A nanobody against a bacterial Cupin 2 domain-containing protein

The starting design is a nanobody that sits mainly against loops of its target, a bacterial Cupin 2 domain-containing protein, using all three CDRs and part of its framework. Every structure and every verdict on binding here comes from computation, not measurement.

Target: MDSLPTRVTHLLADLPLRADDEIVSVLVSEPGLRVERIVSTGQASPPGFYYDQPDTEWVAVLTGAADLRFADEAEARRLVAGDAVLIAPHRRHRVEWTDSPTVWLAIHFGSQVGATDPASRDRD

Starting nanobody: EVQLVESGGGLVQPGRSLTLSCAASGFPGKIKFMGWYRQAPGKQRELVAAILGGQIQYADSVKGRFTISRDNAKNSIYLQMNSLRPEDTALYYCAASENVFSPVYWGQGTQVTVSS

Predicted starting complex, target first:
Amino acid sequence: MDSLPTRVTHLLADLPLRADDEIVSVLVSEPGLRVERIVSTGQASPPGFYYDQPDTEWVAVLTGAADLRFADEAEARRLVAGDAVLIAPHRRHRVEWTDSPTVWLAIHFGSQVGATDPASRDRD
Amino acid sequence: EVQLVESGGGLVQPGRSLTLSCAASGFPGKIKFMGWYRQAPGKQRELVAAILGGQIQYADSVKGRFTISRDNAKNSIYLQMNSLRPEDTALYYCAASENVFSPVYWGQGTQVTVSS
């Protein structure tokens, strides 16, 4: 069996006090599957802009808090550490607020994962 | 030093067309988000159309009538506004952001007035 060396990743390590942008680390990247660690420090989506992505996303808040707004709901949902949500393909959503710091674990899956991802967060 | 310069506004009759342009300069890096917002008198600023990467979003009220496009070589975006209606009357603002969740920069706006 060919396997990579075991690497233990601590998802809550090295949290910045403040960053201009979200910090995105790709932990797993396979055809049809992408796992990301995302650190937010108060960022929010552009006003009125909703992401519309072709993949399914399961996202959990590991620490901190955030307001996640679905276009088909009247109000944002406050997510706190330990909360997770499954976002169906093409379900329009935006992040209205994040605590500083907030750490998310995001899992994207489906046939479109690995193509150009116009709505994905970018570490750069 | 960041600048967003809108142009192309004016007075037009209902049913006619206009093209708005916005040129961005002074950004140190790539611009991932660009869009058009508008503000009618007494109303809040609203998103009209935006591009983030390959995703394009339109306000429901303009779908099928307006088309946003982008020229990355010129750091410019355009808004083709067809079948204009009096309710499209507003000050139209260009908006841009370098990265997802970066601060949004705004132009000074270009006035579009649709009246017979």

Numbering is sequential along each chain, not by an antibody scheme. The binder's Phe33, Leu47, Ala50 and Leu52 gather around target Phe49, while its Tyr37, Gln55 and Gln57 hydrogen-bond to the backbone of that same loop. In CDR3, Asn99 and Ser102 bond to target Asp21, and Phe101 rests among target Glu22, Gln43, Ala44, Ser45 and Val95. Each mutant is made from, and compared with, the best design so far, called the baseline.

1. Q: What does Q55I do in CDR2? A: It brings a large predicted loss. Gln55 lies against target Phe49, Tyr51 and Asp52 and bonds to the backbone of Tyr50 and Asp52. An isoleucine side chain cannot make those bonds, a plausible cause, though the mutant cannot be placed reliably.

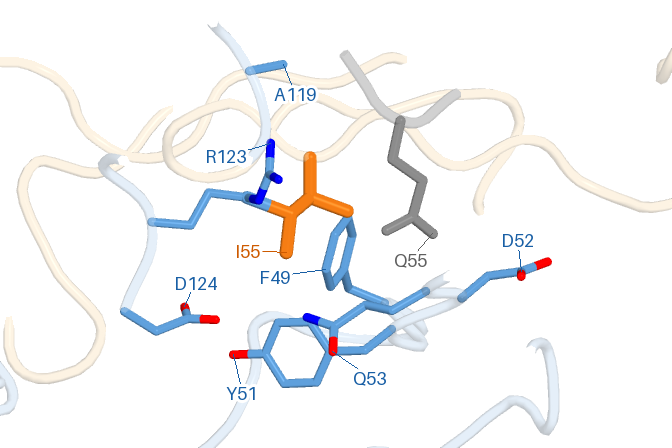
Q55I, with the old side chain gray, the new one orange and target residues, including Phe49, Tyr51 and Asp52, blue. Each close-up shows one of several predicted models, with close polar atoms joined by dashes; the text counts only contacts that most of the models share.

2. Q: How do E98T and F101L fare in CDR3? A: They give a predicted gain and become the baseline. The smaller Leu101 trades target Gln43 for Tyr51, the pose shifts, and binder Val100 now touches Tyr51 and bonds to it through its own backbone. Thr98 only grazes target Asp21, but removing a negative charge nearby may also help.

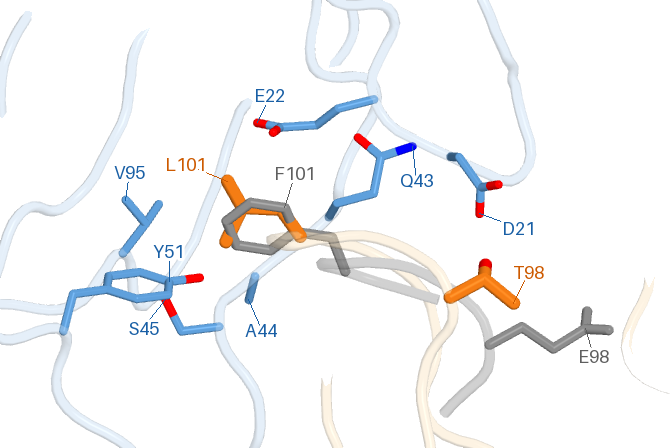
F101L and E98T, with target Asp21, Glu22, Tyr51 and Val95.

3. Q: What about Q55G? A: By the model, this mutant is far less likely to bind. Glycine keeps none of the glutamine's packing or its bonds to target Tyr50 and Asp52, suggesting that this side chain is an anchor.

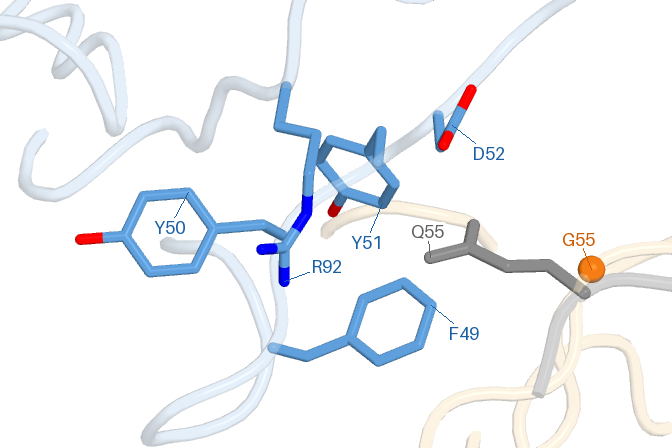
Q55G beside target Phe49, Tyr50, Tyr51 and Asp52.

4. Q: What follows from F33N with L101Q? A: A large predicted loss, with no dependable placement. Binder Phe33 covers target Pro46 and Phe49, and Leu101 meets target Tyr51 and Val95. Polar amides probably suit these greasy surfaces poorly, though either substitution could be responsible.

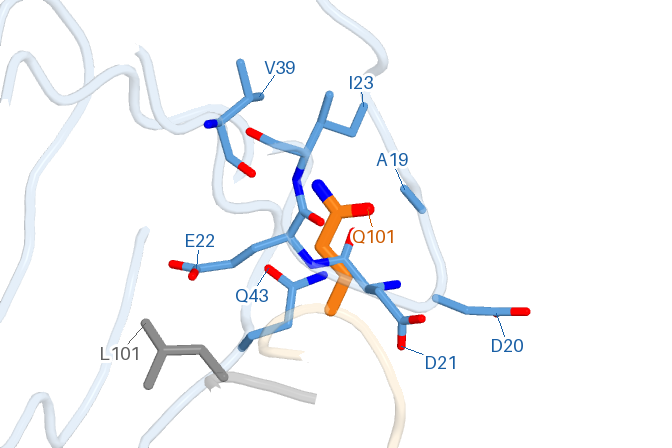
L101Q laid onto the baseline pose, near target Asp21, Glu22 and Gln43.

5. Q: How does G53A affect the design? A: Binding becomes less likely, by the model. Gly53 brushes target Ala119 and Arg121, whereas alanine holds no lasting contact. Target Tyr51 loses its packing with binder Gln55 and its bond to Val100, so the added methyl may disturb the fit indirectly.

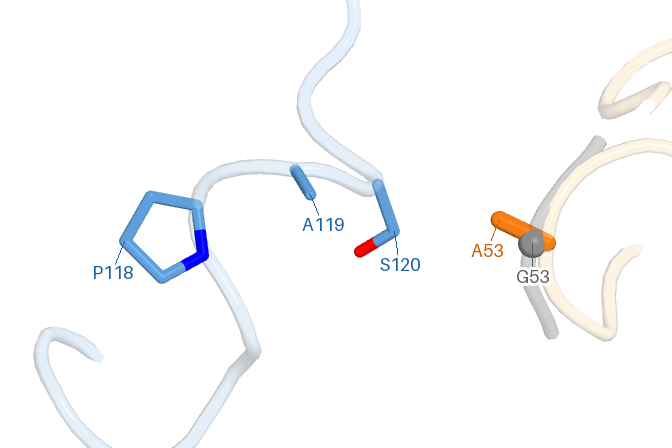
G53A near target Pro118, Ala119 and Ser120.

6. Q: What does S102G do? A: It yields a predicted gain and is carried forward. Serine's bond to target Asp21 gives way to a backbone-to-backbone bond with target Ala44, and binder Leu101 exchanges target Ser45 for Gln43. Glycine probably lets the two main chains approach more closely.

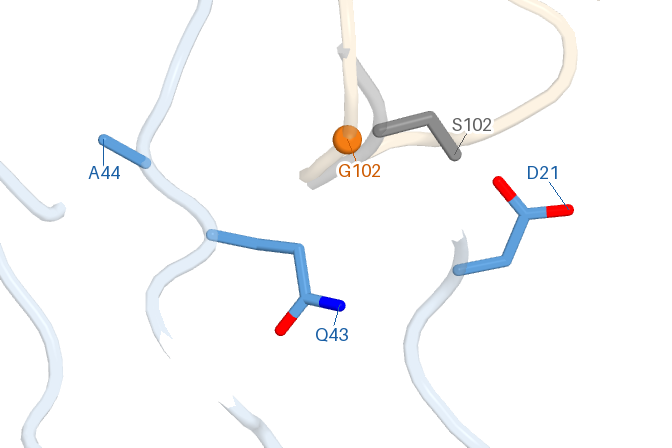
S102G with target Asp21, Gln43 and Ala44.

7. Q: And F33V with Q57D? A: The predicted loss is large. Val33 loses target Phe49 and scarcely reaches Pro46. Asp57 forms a salt bridge with target Arg92 but gives up the glutamine's hold on target Gly48, Phe49 and Tyr50. Neither the bridge nor rearranged CDR3 bonds appear to compensate.

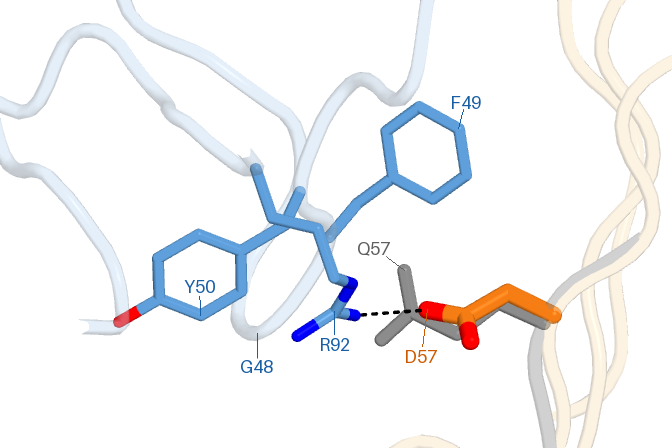
Q57D with target Gly48, Phe49, Tyr50 and Arg92.

8. Q: How do K30L and L101Y fare? A: The model makes binding far less likely. Binder position 30 has no stable contact before or after. Tyr101 adds a bond to target Arg121, but binder Trp106 leaves target Pro47, hinting that the bulkier ring alters the seating.

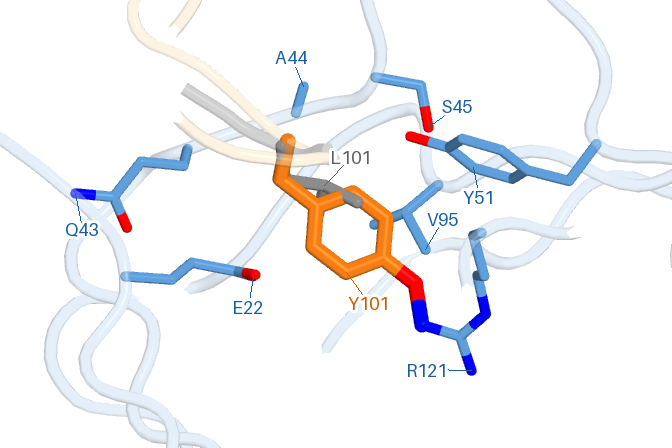
L101Y among target Glu22, Tyr51, Val95 and Arg121.

9. Q: What comes of K30V with G102T? A: A large predicted loss results. Binder position 30 still holds nothing, while Thr102 replaces the backbone bond to target Ala44 with glancing contacts. Its branched side chain may keep the main chains apart.

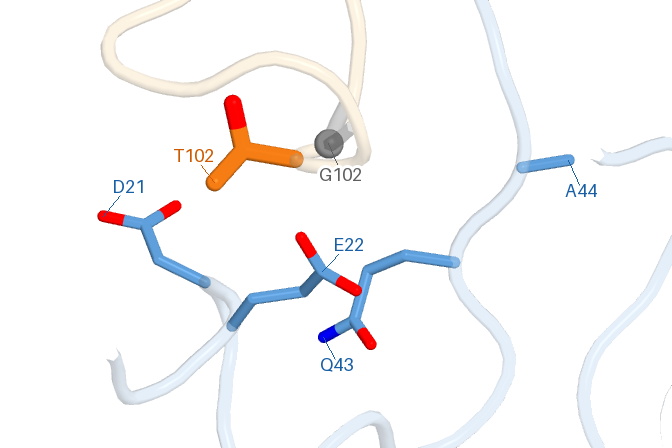
G102T with target Asp21, Glu22, Gln43 and Ala44.

10. Q: What about F33W with Q55F? A: This pair is far less likely to bind, by the model, and its position is uncertain. Phe55 lacks the amide that bonds to target Tyr50 and Asp52, and Trp33 may crowd target Pro46 and Phe49.

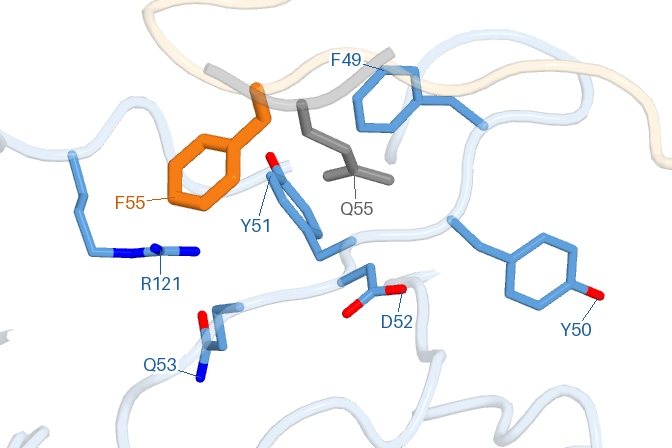
Q55F beside target Phe49, Tyr50, Tyr51 and Asp52.

11. Q: What does V100R do? A: The prediction is essentially unchanged, and the baseline keeps valine. Both residues lean on target Tyr51 and bond to it through their backbone, which may explain why the side chain matters little.

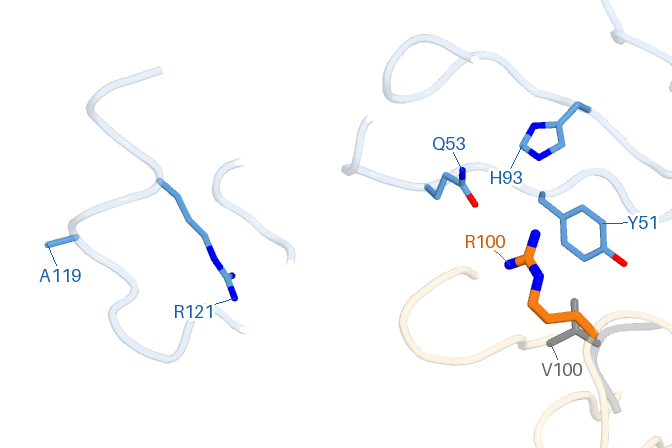
V100R near target Tyr51, Gln53 and His93.

12. Q: How do Q55L and G102E fare? A: They bring a large predicted loss and no trustworthy pose. Leucine cannot reproduce the glutamine's bonds to target Tyr50 and Asp52. Glutamate may obstruct the bond to target Ala44 and be repelled by nearby Asp21 and Glu22.

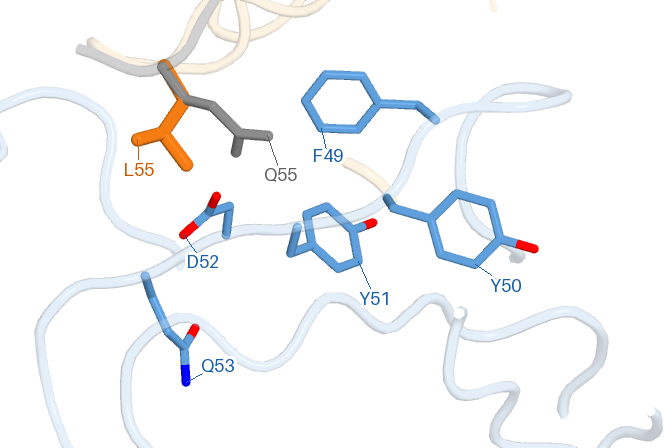
Q55L laid onto the baseline pose, beside target Phe49 through Gln53.

13. Q: And F33Y with L101D? A: The outcome is a predicted loss. Tyr33 keeps the phenylalanine's contacts. Asp101 bonds to target Ser45 and Tyr51, but leaves Val95 and puts a negative charge beside Glu22, probably at a cost. The bond from binder Gly102 to target Ala44 disappears, as does binder Trp106's contact with target Pro47.

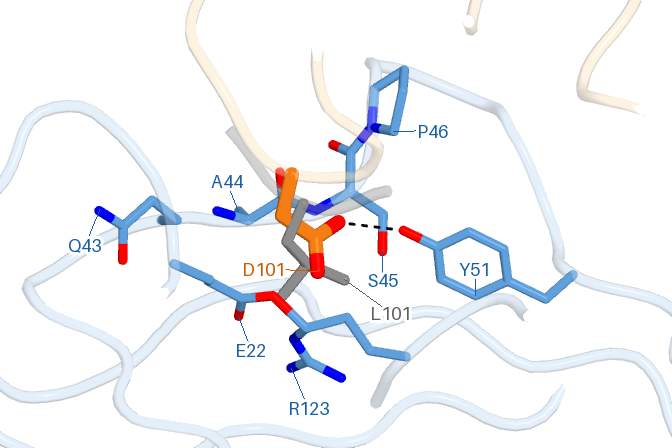
L101D among target Glu22, Ala44, Ser45 and Tyr51.

14. Q: What if F33Y comes with L101W? A: Binding is far less likely, by the model. Tyr33 again preserves its contacts, while Trp101 reaches target Trp104 and leaves Gln43 and Ala44. Binder Gly102 and Trp106 lose the same contacts as in the previous mutant, suggesting that the large ring displaces CDR3.

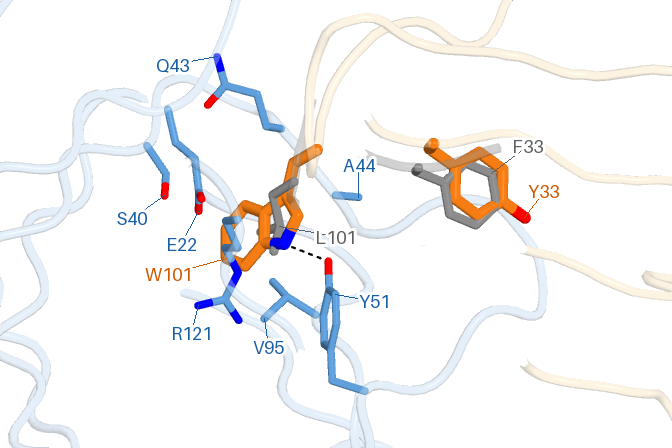
L101W and F33Y, with target Glu22, Ala44, Tyr51 and Val95.

15. Q: What comes of S97T with N99G? A: A predicted gain makes this the new baseline. Gly99 gives up the asparagine's bond to target Asp21, but binder Thr98 takes it over. Thr97 just brushes target Pro46, Leu101 regains target Ser45, and Trp106 leaves target Pro47. Glycine may help CDR3 settle, though the two substitutions cannot be separated.

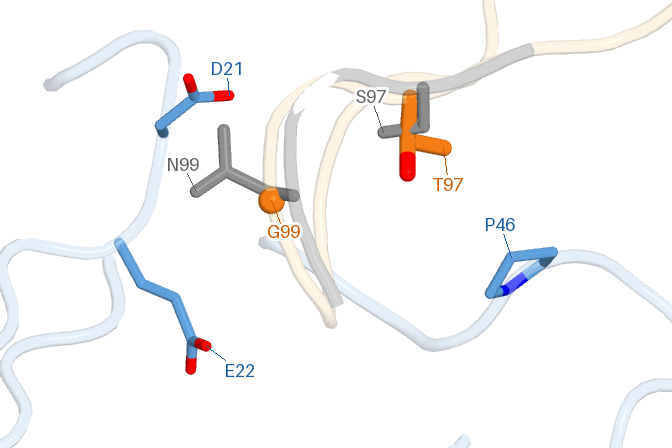
N99G and S97T, with target Asp21, Glu22 and Pro46.

16. Q: How do L52Y and G102S fare? A: They cause a large predicted loss. Tyr52 touches target Phe49 and Tyr51 just as leucine does, so its contacts explain little. Ser102 trades the backbone bond with target Ala44 for a bond to Asp21, reversing an earlier favorable exchange, which probably accounts for part of the loss.

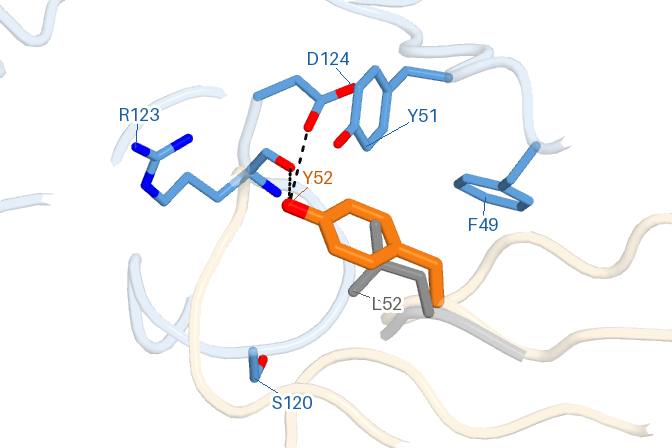
L52Y near target Phe49, Tyr51 and Arg123.

The best design carries S97T, E98T, N99G, F101L and S102G, all in CDR3. By the model it is far more likely to bind than the start, and its interface is predicted with confidence.

Final nanobody: EVQLVESGGGLVQPGRSLTLSCAASGFPGKIKFMGWYRQAPGKQRELVAAILGGQIQYADSVKGRFTISRDNAKNSIYLQMNSLRPEDTALYYCAATTGVLGPVYWGQGTQVTVSS

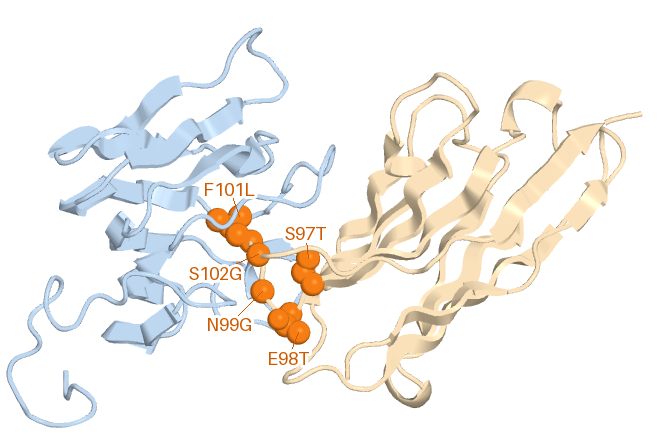
The final complex, with the target pale blue, the binder pale orange and side chains that differ from the start as orange spheres.

The predictions favor a binder that grips the target loop from Pro46 to Asp52 in two ways. Nonpolar side chains at binder positions 33, 47, 50 and 52 surround target Phe49, while binder Tyr37, Gln55 and Gln57 bond to the loop's backbone. Gln55 has the clearest support, since replacing it alone with isoleucine or glycine gives a large predicted loss.

In CDR3, they favor glycine at 102 for the backbone bond to target Ala44, a medium-sized nonpolar residue such as leucine at 101, and a hydrogen-bond donor such as Thr98 for target Asp21. Position 100 accepts valine or arginine. They disfavor a side chain at 102, and very bulky or polar residues at 101. Losing the ring at 33 or the amide at 57 also looks unfavorable, although the evidence at 33, 57 and 101 comes only from paired substitutions.